A protein surface that mixes exposed hydrocarbon with charged and polar groups sets a binder two competing tasks: to cover the greasy side chains, and to compensate their polar neighbours for the water they lose. The site considered here, formed from loops and helices of a bacterial anti-sigma factor antagonist, is such a surface, and the binder is an antibody Fv. All structures and outcomes below are computed, and none has been measured.

Target sequence: MENKLKVKVSLIDDKICVLTIFGELTIFSNDFDLFVKEVNAYMKMGIFRFILDLTNLNYIDSSGIGVIIRLATNASKHNTKIITICNNAQVLRIFSVSNIDKILKFVKSVNEGLEFYNNDQGVSQ

Starting Fv: VH: QVQLKESGPGLVAPSQSLSITCTVSGFPVSAYYVSWIRQPPGKGLEWLGVITGGGSTYYNSAFLSRLSISKDNSKSQVFLKMNSLQTDDTAIYYCVRFIIIGLDVWGAGTTVTVSS VL: DVLMTQTPLSLPVSLGDQASISCRSSQSLADGFGDLRLEWYLQKPGQSPQLLIYKGSNRASGVPDRFSGSGSGTDFTLKINRVEAEDLGLYYCFQASSRGATFGGGTKLEIK

Folding the sequences together gives this model.
Amino acid sequence: MENKLKVKVSLIDDKICVLTIFGELTIFSNDFDLFVKEVNAYMKMGIFRFILDLTNLNYIDSSGIGVIIRLATNASKHNTKIITICNNAQVLRIFSVSNIDKILKFVKSVNEGLEFYNNDQGVSQ
Amino acid sequence: QVQLKESGPGLVAPSQSLSITCTVSGFPVSAYYVSWIRQPPGKGLEWLGVITGGGSTYYNSAFLSRLSISKDNSKSQVFLKMNSLQTDDTAIYYCVRFIIIGLDVWGAGTTVTVSS
Amino acid sequence: DVLMTQTPLSLPVSLGDQASISCRSSQSLADGFGDLRLEWYLQKPGQSPQLLIYKGSNRASGVPDRFSGSGSGTDFTLKINRVEAEDLGLYYCFQASSRGATFGGGTKLEIK
Repeated sequence: MENKLKVKVSLIDDKICVLTIFGELTIFSNDFDLFVKEVNAYMKMGIFRFILDLTNLNYIDSSGIGVIIRLATNASKHNTKIITICNNAQVLRIFSVSNIDKILKFVKSVNEGLEFYNNDQGVSQ
Repeated sequence: QVQLKESGPGLVAPSQSLSITCTVSGFPVSAYYVSWIRQPPGKGLEWLGVITGGGSTYYNSAFLSRLSISKDNSKSQVFLKMNSLQTDDTAIYYCVRFIIIGLDVWGAGTTVTVSS
Repeated sequence: DVLMTQTPLSLPVSLGDQASISCRSSQSLADGFGDLRLEWYLQKPGQSPQLLIYKGSNRASGVPDRFSGSGSGTDFTLKINRVEAEDLGLYYCFQASSRGATFGGGTKLEIK
């Protein structure tokens, strides 16, 4: 089903986590709680560089926004931002209404996100 | 201001269908959830279902076979349809905005009476 | 489905009393971050319900500090330190998750 939540995870150089998210990221998504636990586990391991590939995300609710805010807050503690790939007009409207677009860094591809982090001097304090 | 207003038929005969329209203002229905909740006379609140901003629907399992929620984003309207009404479907029906902290804005409700 | 059991069904009080309302869930309401997905609502006579408490213990905007929520896992309590006339009505606990959403059966707070 195109609305079913599916998440692919790639860890690059033990430093950068690429999350590719499909379907809907909502409180009612079947695997939402598992996704939240996995994200939290990466943050507890010290990962703070996340690339969110939302190319195939069809909808996000306030619960999904809350996950992104947690990721962004964690990145901000390390003087960097989370990277987002999104061109879906509805999802971008939701980001705008929620004012989350101001705390995200938007790029066109995963490679651009990797280049951002390779040039970034984010320092854990 | 965020507002929701229900408009329903008032009186419905048993075995017929119920249609209620929720008209919203102050937020885009394409970005927020709208939930339907009812309250039978002298009884508690009963969650019926929800429609997401993306148009996905989730229903209380007790109502799956006879309940349908839909919307028209351009008209800022959400619709409830319930088939095969019986007298115990008599209730106040609410539409409610559902966000991360909960059911934050409630309509005033519309009373539906199922009687011969 | 998540079952929500609320007690007592009726709670008669005198003004100024402390009141305590219990809610129990059939499954843990903690999310993957440890936040509690439990809300309390008040329905005053003749009105639509209004949000009082979210995430188990956070007061909604405009809710007086005499209201407090507590609990963990499957057991939750709403306390009213000094009941006022405006606090009378029906109280409901509520949860929502991938398994659907559920209200407790309600507690009527009323004058003795």

Binder residues carry the prefix HC (heavy chain) or LC (light chain) and are numbered sequentially along each chain, without an antibody numbering scheme. Residues with no prefix belong to the target. Each mutant is made from, and compared with, the best design so far, called the template. The first template is the starting Fv, for which no binding orientation can be reliably modelled.

The first mutant combines HC Y58S with LC S97E, and its predicted binding is weaker than the template's. It removes an aromatic ring from CDR-H2 and adds a negative charge to CDR-L3. Since neither design docks convincingly, the loss cannot be traced to any contact, and the template stays.

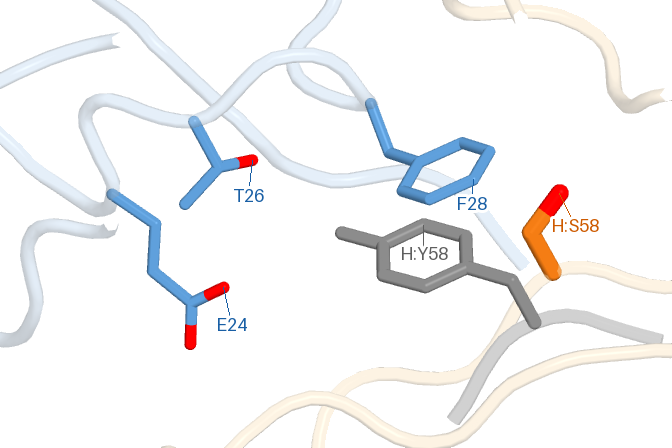
HC Y58S near target E24, T26 and F28, with the old side chain gray, the new one orange and target residues blue, as in all close-ups. The close-ups each come from a single predicted structure, whose polar contacts are dashed; the text goes by what most predictions agree on, which may be fewer bonds.

LC F33L gives a binder expected to be about as tight as the template. This CDR-L1 position remains hydrophobic while losing its ring. The orientation is still uncertain, and the substitution is not kept.

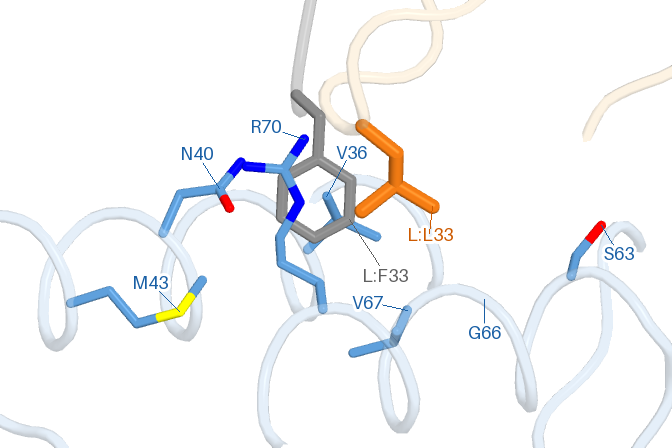
LC F33L with target V36, N40, M43, V67 and R70.

If LC F33L is joined by LC S97R, the complex is predicted to form less readily. Because LC F33L alone is neutral, suspicion falls on the arginine, although there is no dependable structure to suggest why. Both are discarded.

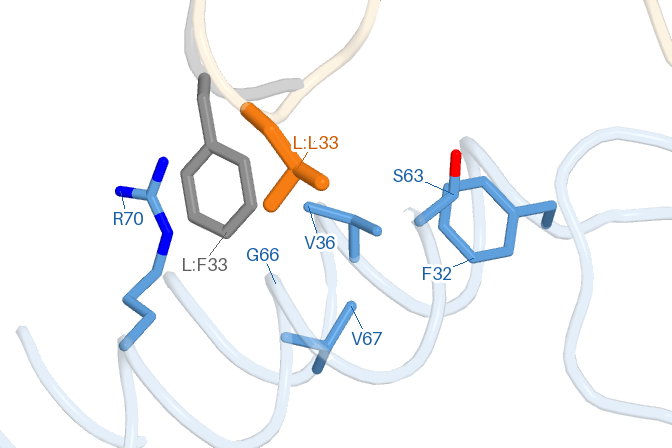
LC F33L near target F32, V36, V67 and R70, with the old binder superposed on the new pose.

For HC V50F with LC D31G, the computed verdict is weakened binding. CDR-H2 gains bulk, while CDR-L1 trades a carboxylate for flexibility. The placement remains unresolved, so neither can be blamed, and the starting Fv is retained.

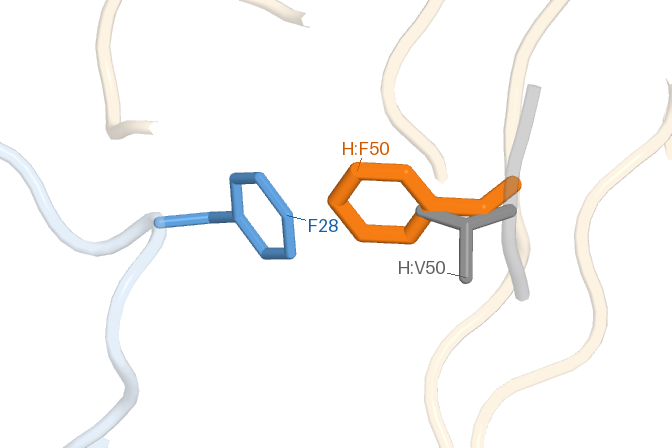
HC V50F beside target F28.

After HC A31L and HC I99E, predicted binding improves greatly, and a well-defined complex emerges. In CDR-H1, HC L31 lies against target R93 and I94, and its backbone hydrogen-bonds to Y59. In CDR-H3, HC E99 hydrogen-bonds to target S62. Leucine plausibly covers nonpolar surface beyond alanine's reach, while glutamate offers a hydroxyl the partner that isoleucine cannot. Their separate contributions are unknown, and both enter the template.

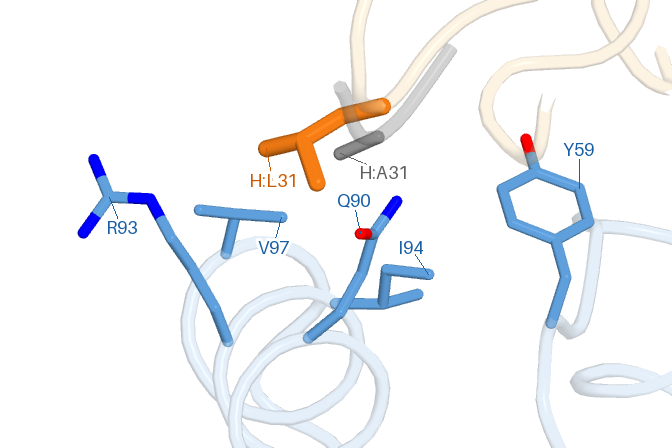
HC A31L with target Y59, Q90, R93, I94 and V97.

Modelled binding by the HC Y33H mutant far surpasses that of the template. The tyrosine in CDR-H1 hydrogen-bonds to target T26 and D61 and rests against T26, F28, Y59 and D61. Histidine keeps the D61 bond and most of the packing, but gives up the T26 bond and the Y59 contact. HC W47 also parts from target F28, and HC T52 from Y59. These losses hardly explain a gain, though the smaller polar ring may sit more comfortably beside the D61 carboxylate. The histidine is carried forward.

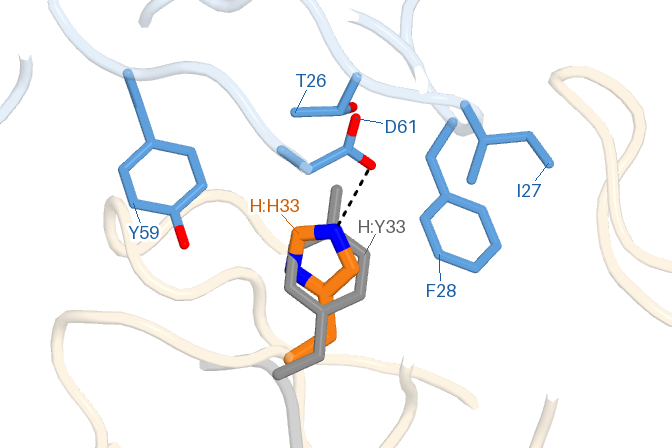
HC Y33H among target T26, I27, F28, Y59 and D61.

With HC L31Y, predicted binding is on par with the template's. The backbone bond to target Y59 survives, and the tyrosine both touches and hydrogen-bonds to R93, but the leucine's contact with I94 disappears. A polar interaction seems to offset a hydrophobic one, and leucine stays.

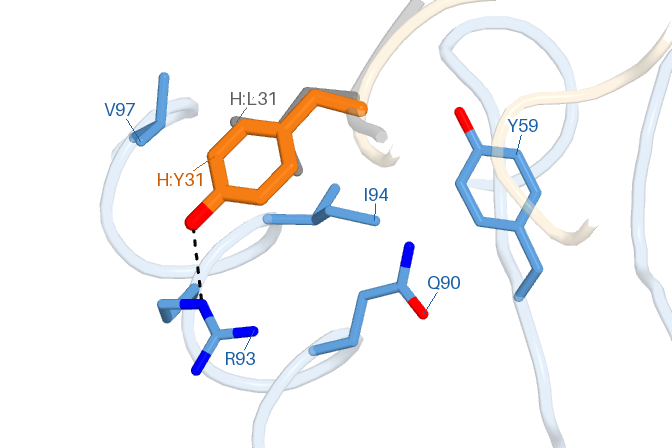
HC L31Y with target Y59, R93 and I94.

Pairing HC Y32L with LC A96Y yields a binder computed to be about as tight as the template. HC position 32 only grazes target Y59 with either side chain. In CDR-L3, the alanine's contact with target F28 is exchanged for a tyrosine contact with I27. The larger residue appears to relocate packing without improving it, and neither substitution is adopted.

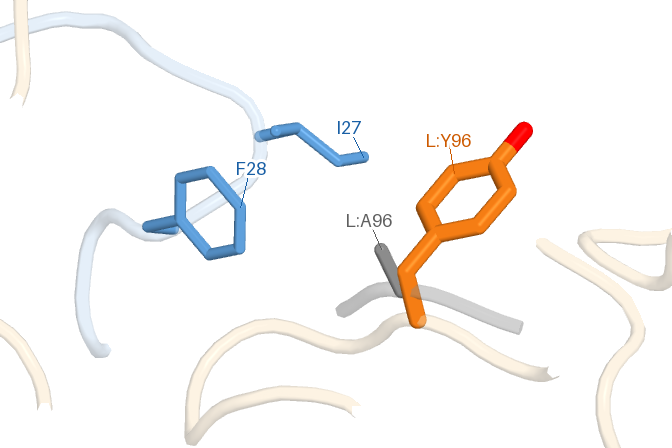
LC A96Y beside target I27 and F28.

If the binder takes on HC S56D and LC S98T, the complex is expected to form less readily. In CDR-H2, a serine hydrogen bond to target E24 gives way to an aspartate lying against N3 and E24, which brings like charges together. In CDR-L3, the threonine meets target S29 and N30, but the main-chain bond between LC S98 and target I27 is lost. Either charge repulsion or the broken backbone pairing could account for the decline, and both serines remain.

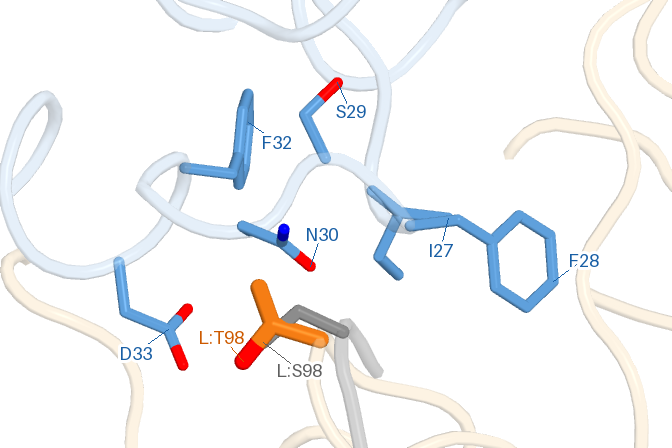
LC S98T with target I27, F28, S29 and N30.

For LC F33Q with LC S97D, the prediction is improved binding. The phenylalanine lies across target V36, N40, M43, V67 and R70, whereas glutamine touches just V36 and R70 and hydrogen-bonds to the latter. LC D97 settles against target I27, where serine only brushed I27 and F28, and LC S98 gains contact with F28. There are apparent costs: LC D97 approaches the like-charged target D33, and LC D35 loses its salt bridge to R70. The new hydrogen bond and closer CDR-L3 fit may outweigh them. The pair joins the template, with the credit undivided.

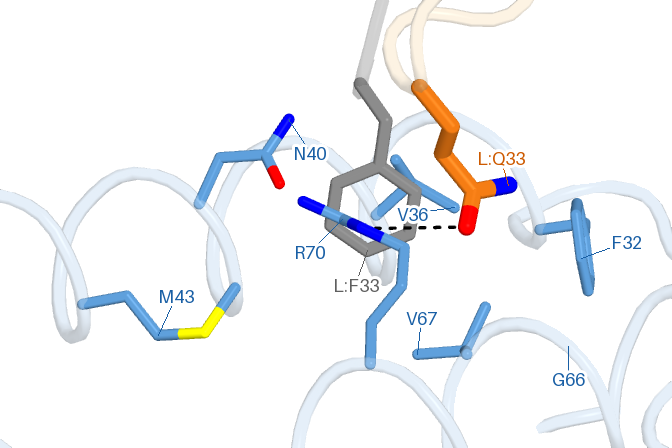
LC F33Q with target V36, N40, M43, V67 and R70.

After HC G54L and HC I100L, computed binding falls sharply. The CDR-H2 glycine only skims target N3, E24 and Y59, while leucine presses against these and N58. HC L100 keeps the isoleucine's contact with target S62 and adds a backbone hydrogen bond to it. HC L31 also reaches target R93, and HC H33 reaches Y59. The added contacts do not explain the fall, although leucine may strain a turn that needs glycine or shield polar groups from water. The template is unchanged.

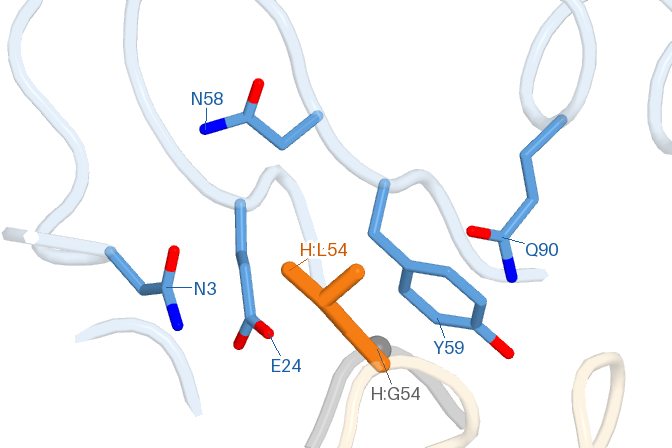
HC G54L with target N3, E24, N58 and Y59.

Predicted binding by the mutant carrying HC E99I and LC G56A trails far behind the template's. HC E99, by now only marginally touching target S62, reverts to an isoleucine with no persistent target contact. LC position 56, in CDR-L2, has none before or after, while LC S98 loses touch with target N30. So large a loss suggests an indirect effect, perhaps on loop shape, from either substitution. Both are rejected.

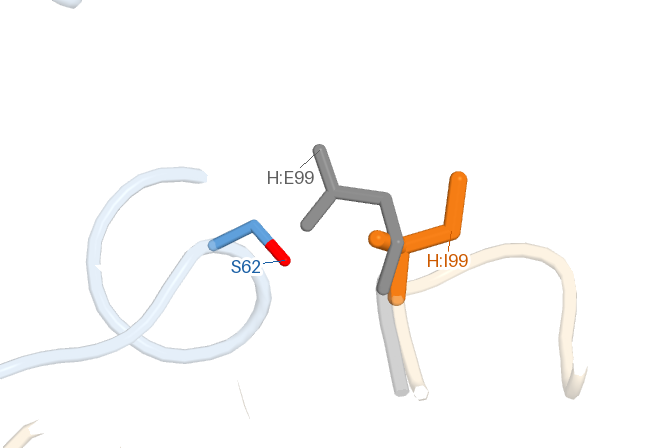
HC E99I near target S62.

The combination of HC I100Y and LC S98P is predicted to bind much more weakly than the template, and no longer docks reliably. In the template, HC I100 rests against target S62, while LC S98 pairs its backbone with I27 and touches F28 and N30. Proline restricts the backbone and lacks an amide hydrogen, so it could disrupt that pairing, but tyrosine could equally crowd S62. Neither is kept.

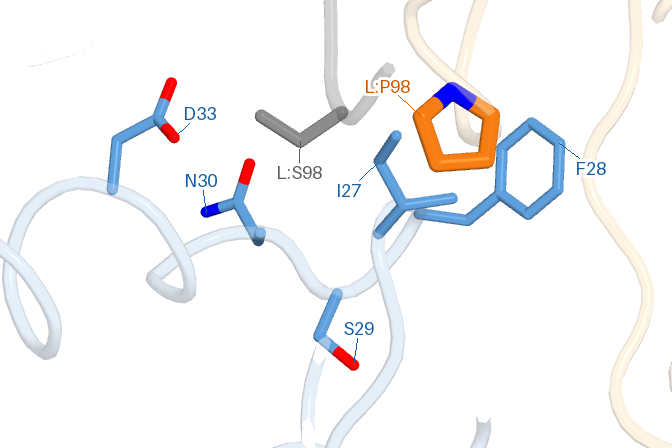
LC S98P near target I27, F28, S29 and N30, with the mutant superposed on the earlier design's pose.

HC S56D together with LC R37F gives a binder expected to be far looser than the template. Aspartate again sits close to target E24, forfeiting the serine's hydrogen bonds to N3 and E24. In CDR-L1, phenylalanine preserves the arginine's contact with target I27 but cannot form its salt bridge to D33. LC S98 withdraws from target F28 and N30, though HC I100 gains S63. Both substitutions plausibly worsen the match to an acidic surface, and both are dropped.

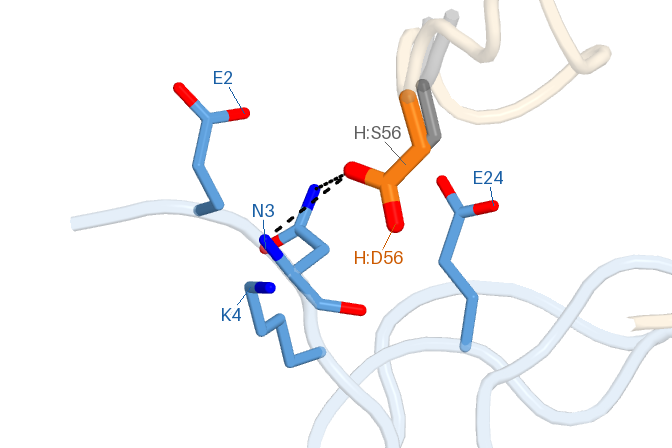
HC S56D with target E2, N3, K4 and E24.

If HC S56A and LC G32V are introduced, the modelled complex forms about as readily as before. Alanine lacks the serine hydroxyl, yet touches target N3 and bonds to E24 through its backbone. In CDR-L1, valine exchanges the glycine's backbone bond to target N40 for contact with D33, V36 and K37. LC Q33 leaves target V36, and LC D97 moves away from D33. Unless the valine masks a loss, the hydroxyl is dispensable, which suggests that any harm from HC S56D comes from its charge or size. The template stands.

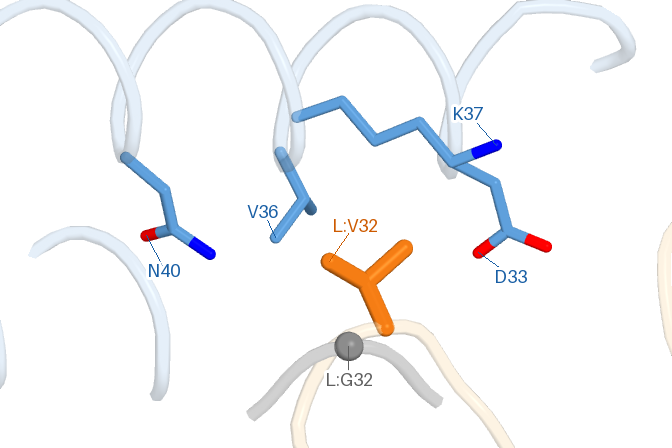
LC G32V with target D33, V36, K37 and N40.

For HC S30F with HC L31Y, computed binding is essentially unchanged. The serine's backbone bond to target Q90 is replaced by one from HC F30 to Y59, and the new ring lies against R93 and I94. HC Y31 retains the backbone bond to Y59 and extends from I94 to V97 and S98 of the target, while HC H33 loses contact with T26. Broader coverage of this helix brings no evident net benefit, and neither substitution is retained.

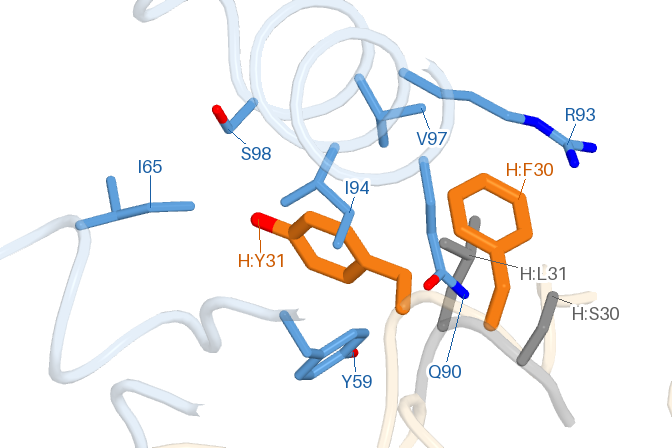
HC S30F and HC L31Y with target Y59, Q90, R93, I94, V97 and S98.

The best design overall therefore carries HC A31L, HC Y33H, HC I99E, LC F33Q and LC S97D. It has a confidently modelled interface and is predicted to bind far better than the starting Fv.

Final Fv: VH: QVQLKESGPGLVAPSQSLSITCTVSGFPVSLYHVSWIRQPPGKGLEWLGVITGGGSTYYNSAFLSRLSISKDNSKSQVFLKMNSLQTDDTAIYYCVRFEIIGLDVWGAGTTVTVSS VL: DVLMTQTPLSLPVSLGDQASISCRSSQSLADGQGDLRLEWYLQKPGQSPQLLIYKGSNRASGVPDRFSGSGSGTDFTLKINRVEAEDLGLYYCFQADSRGATFGGGTKLEIK

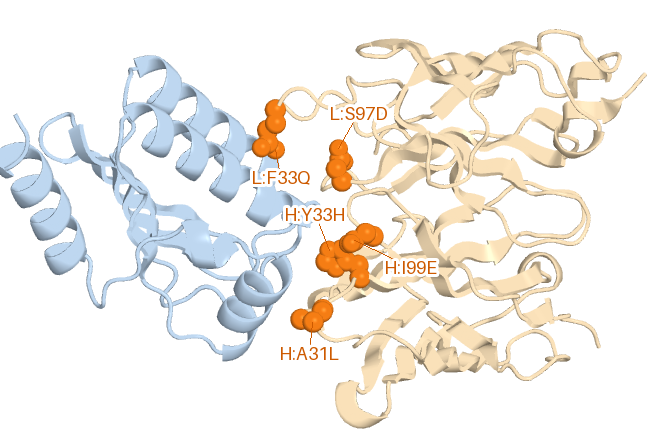
The whole final complex, with the target pale blue, the binder pale orange and side chains that differ from the start shown as orange spheres.

The predictions favor a binder that encloses the target's I27–F28 loop and meets the surrounding polar groups with compatible partners. Target F28 is covered by HC H33, HC V50, HC Y58, HC F98, LC A96 and LC S98, the last of which also pairs its backbone with I27. The clearest individual preference is for histidine over tyrosine at HC 33, beside target D61. Towards target Y59 and I94, HC 31 is served equally by leucine or tyrosine. A small neutral residue suits HC 56 near target E24, and arginine at LC 37 complements D33. Glutamine at LC 33, facing target R70, and aspartate at LC 97 are favored as a pair, while glutamate at HC 99 appears worth keeping despite its slight direct contact.

The features to avoid, each inferred from paired substitutions, are an acid beside target E24, loss of the salt bridge to D33, threonine or proline at LC 98, and bulk at HC 54 or HC 100. Enlarging side chains merely to touch more of this target brings no dependable gain in predicted binding.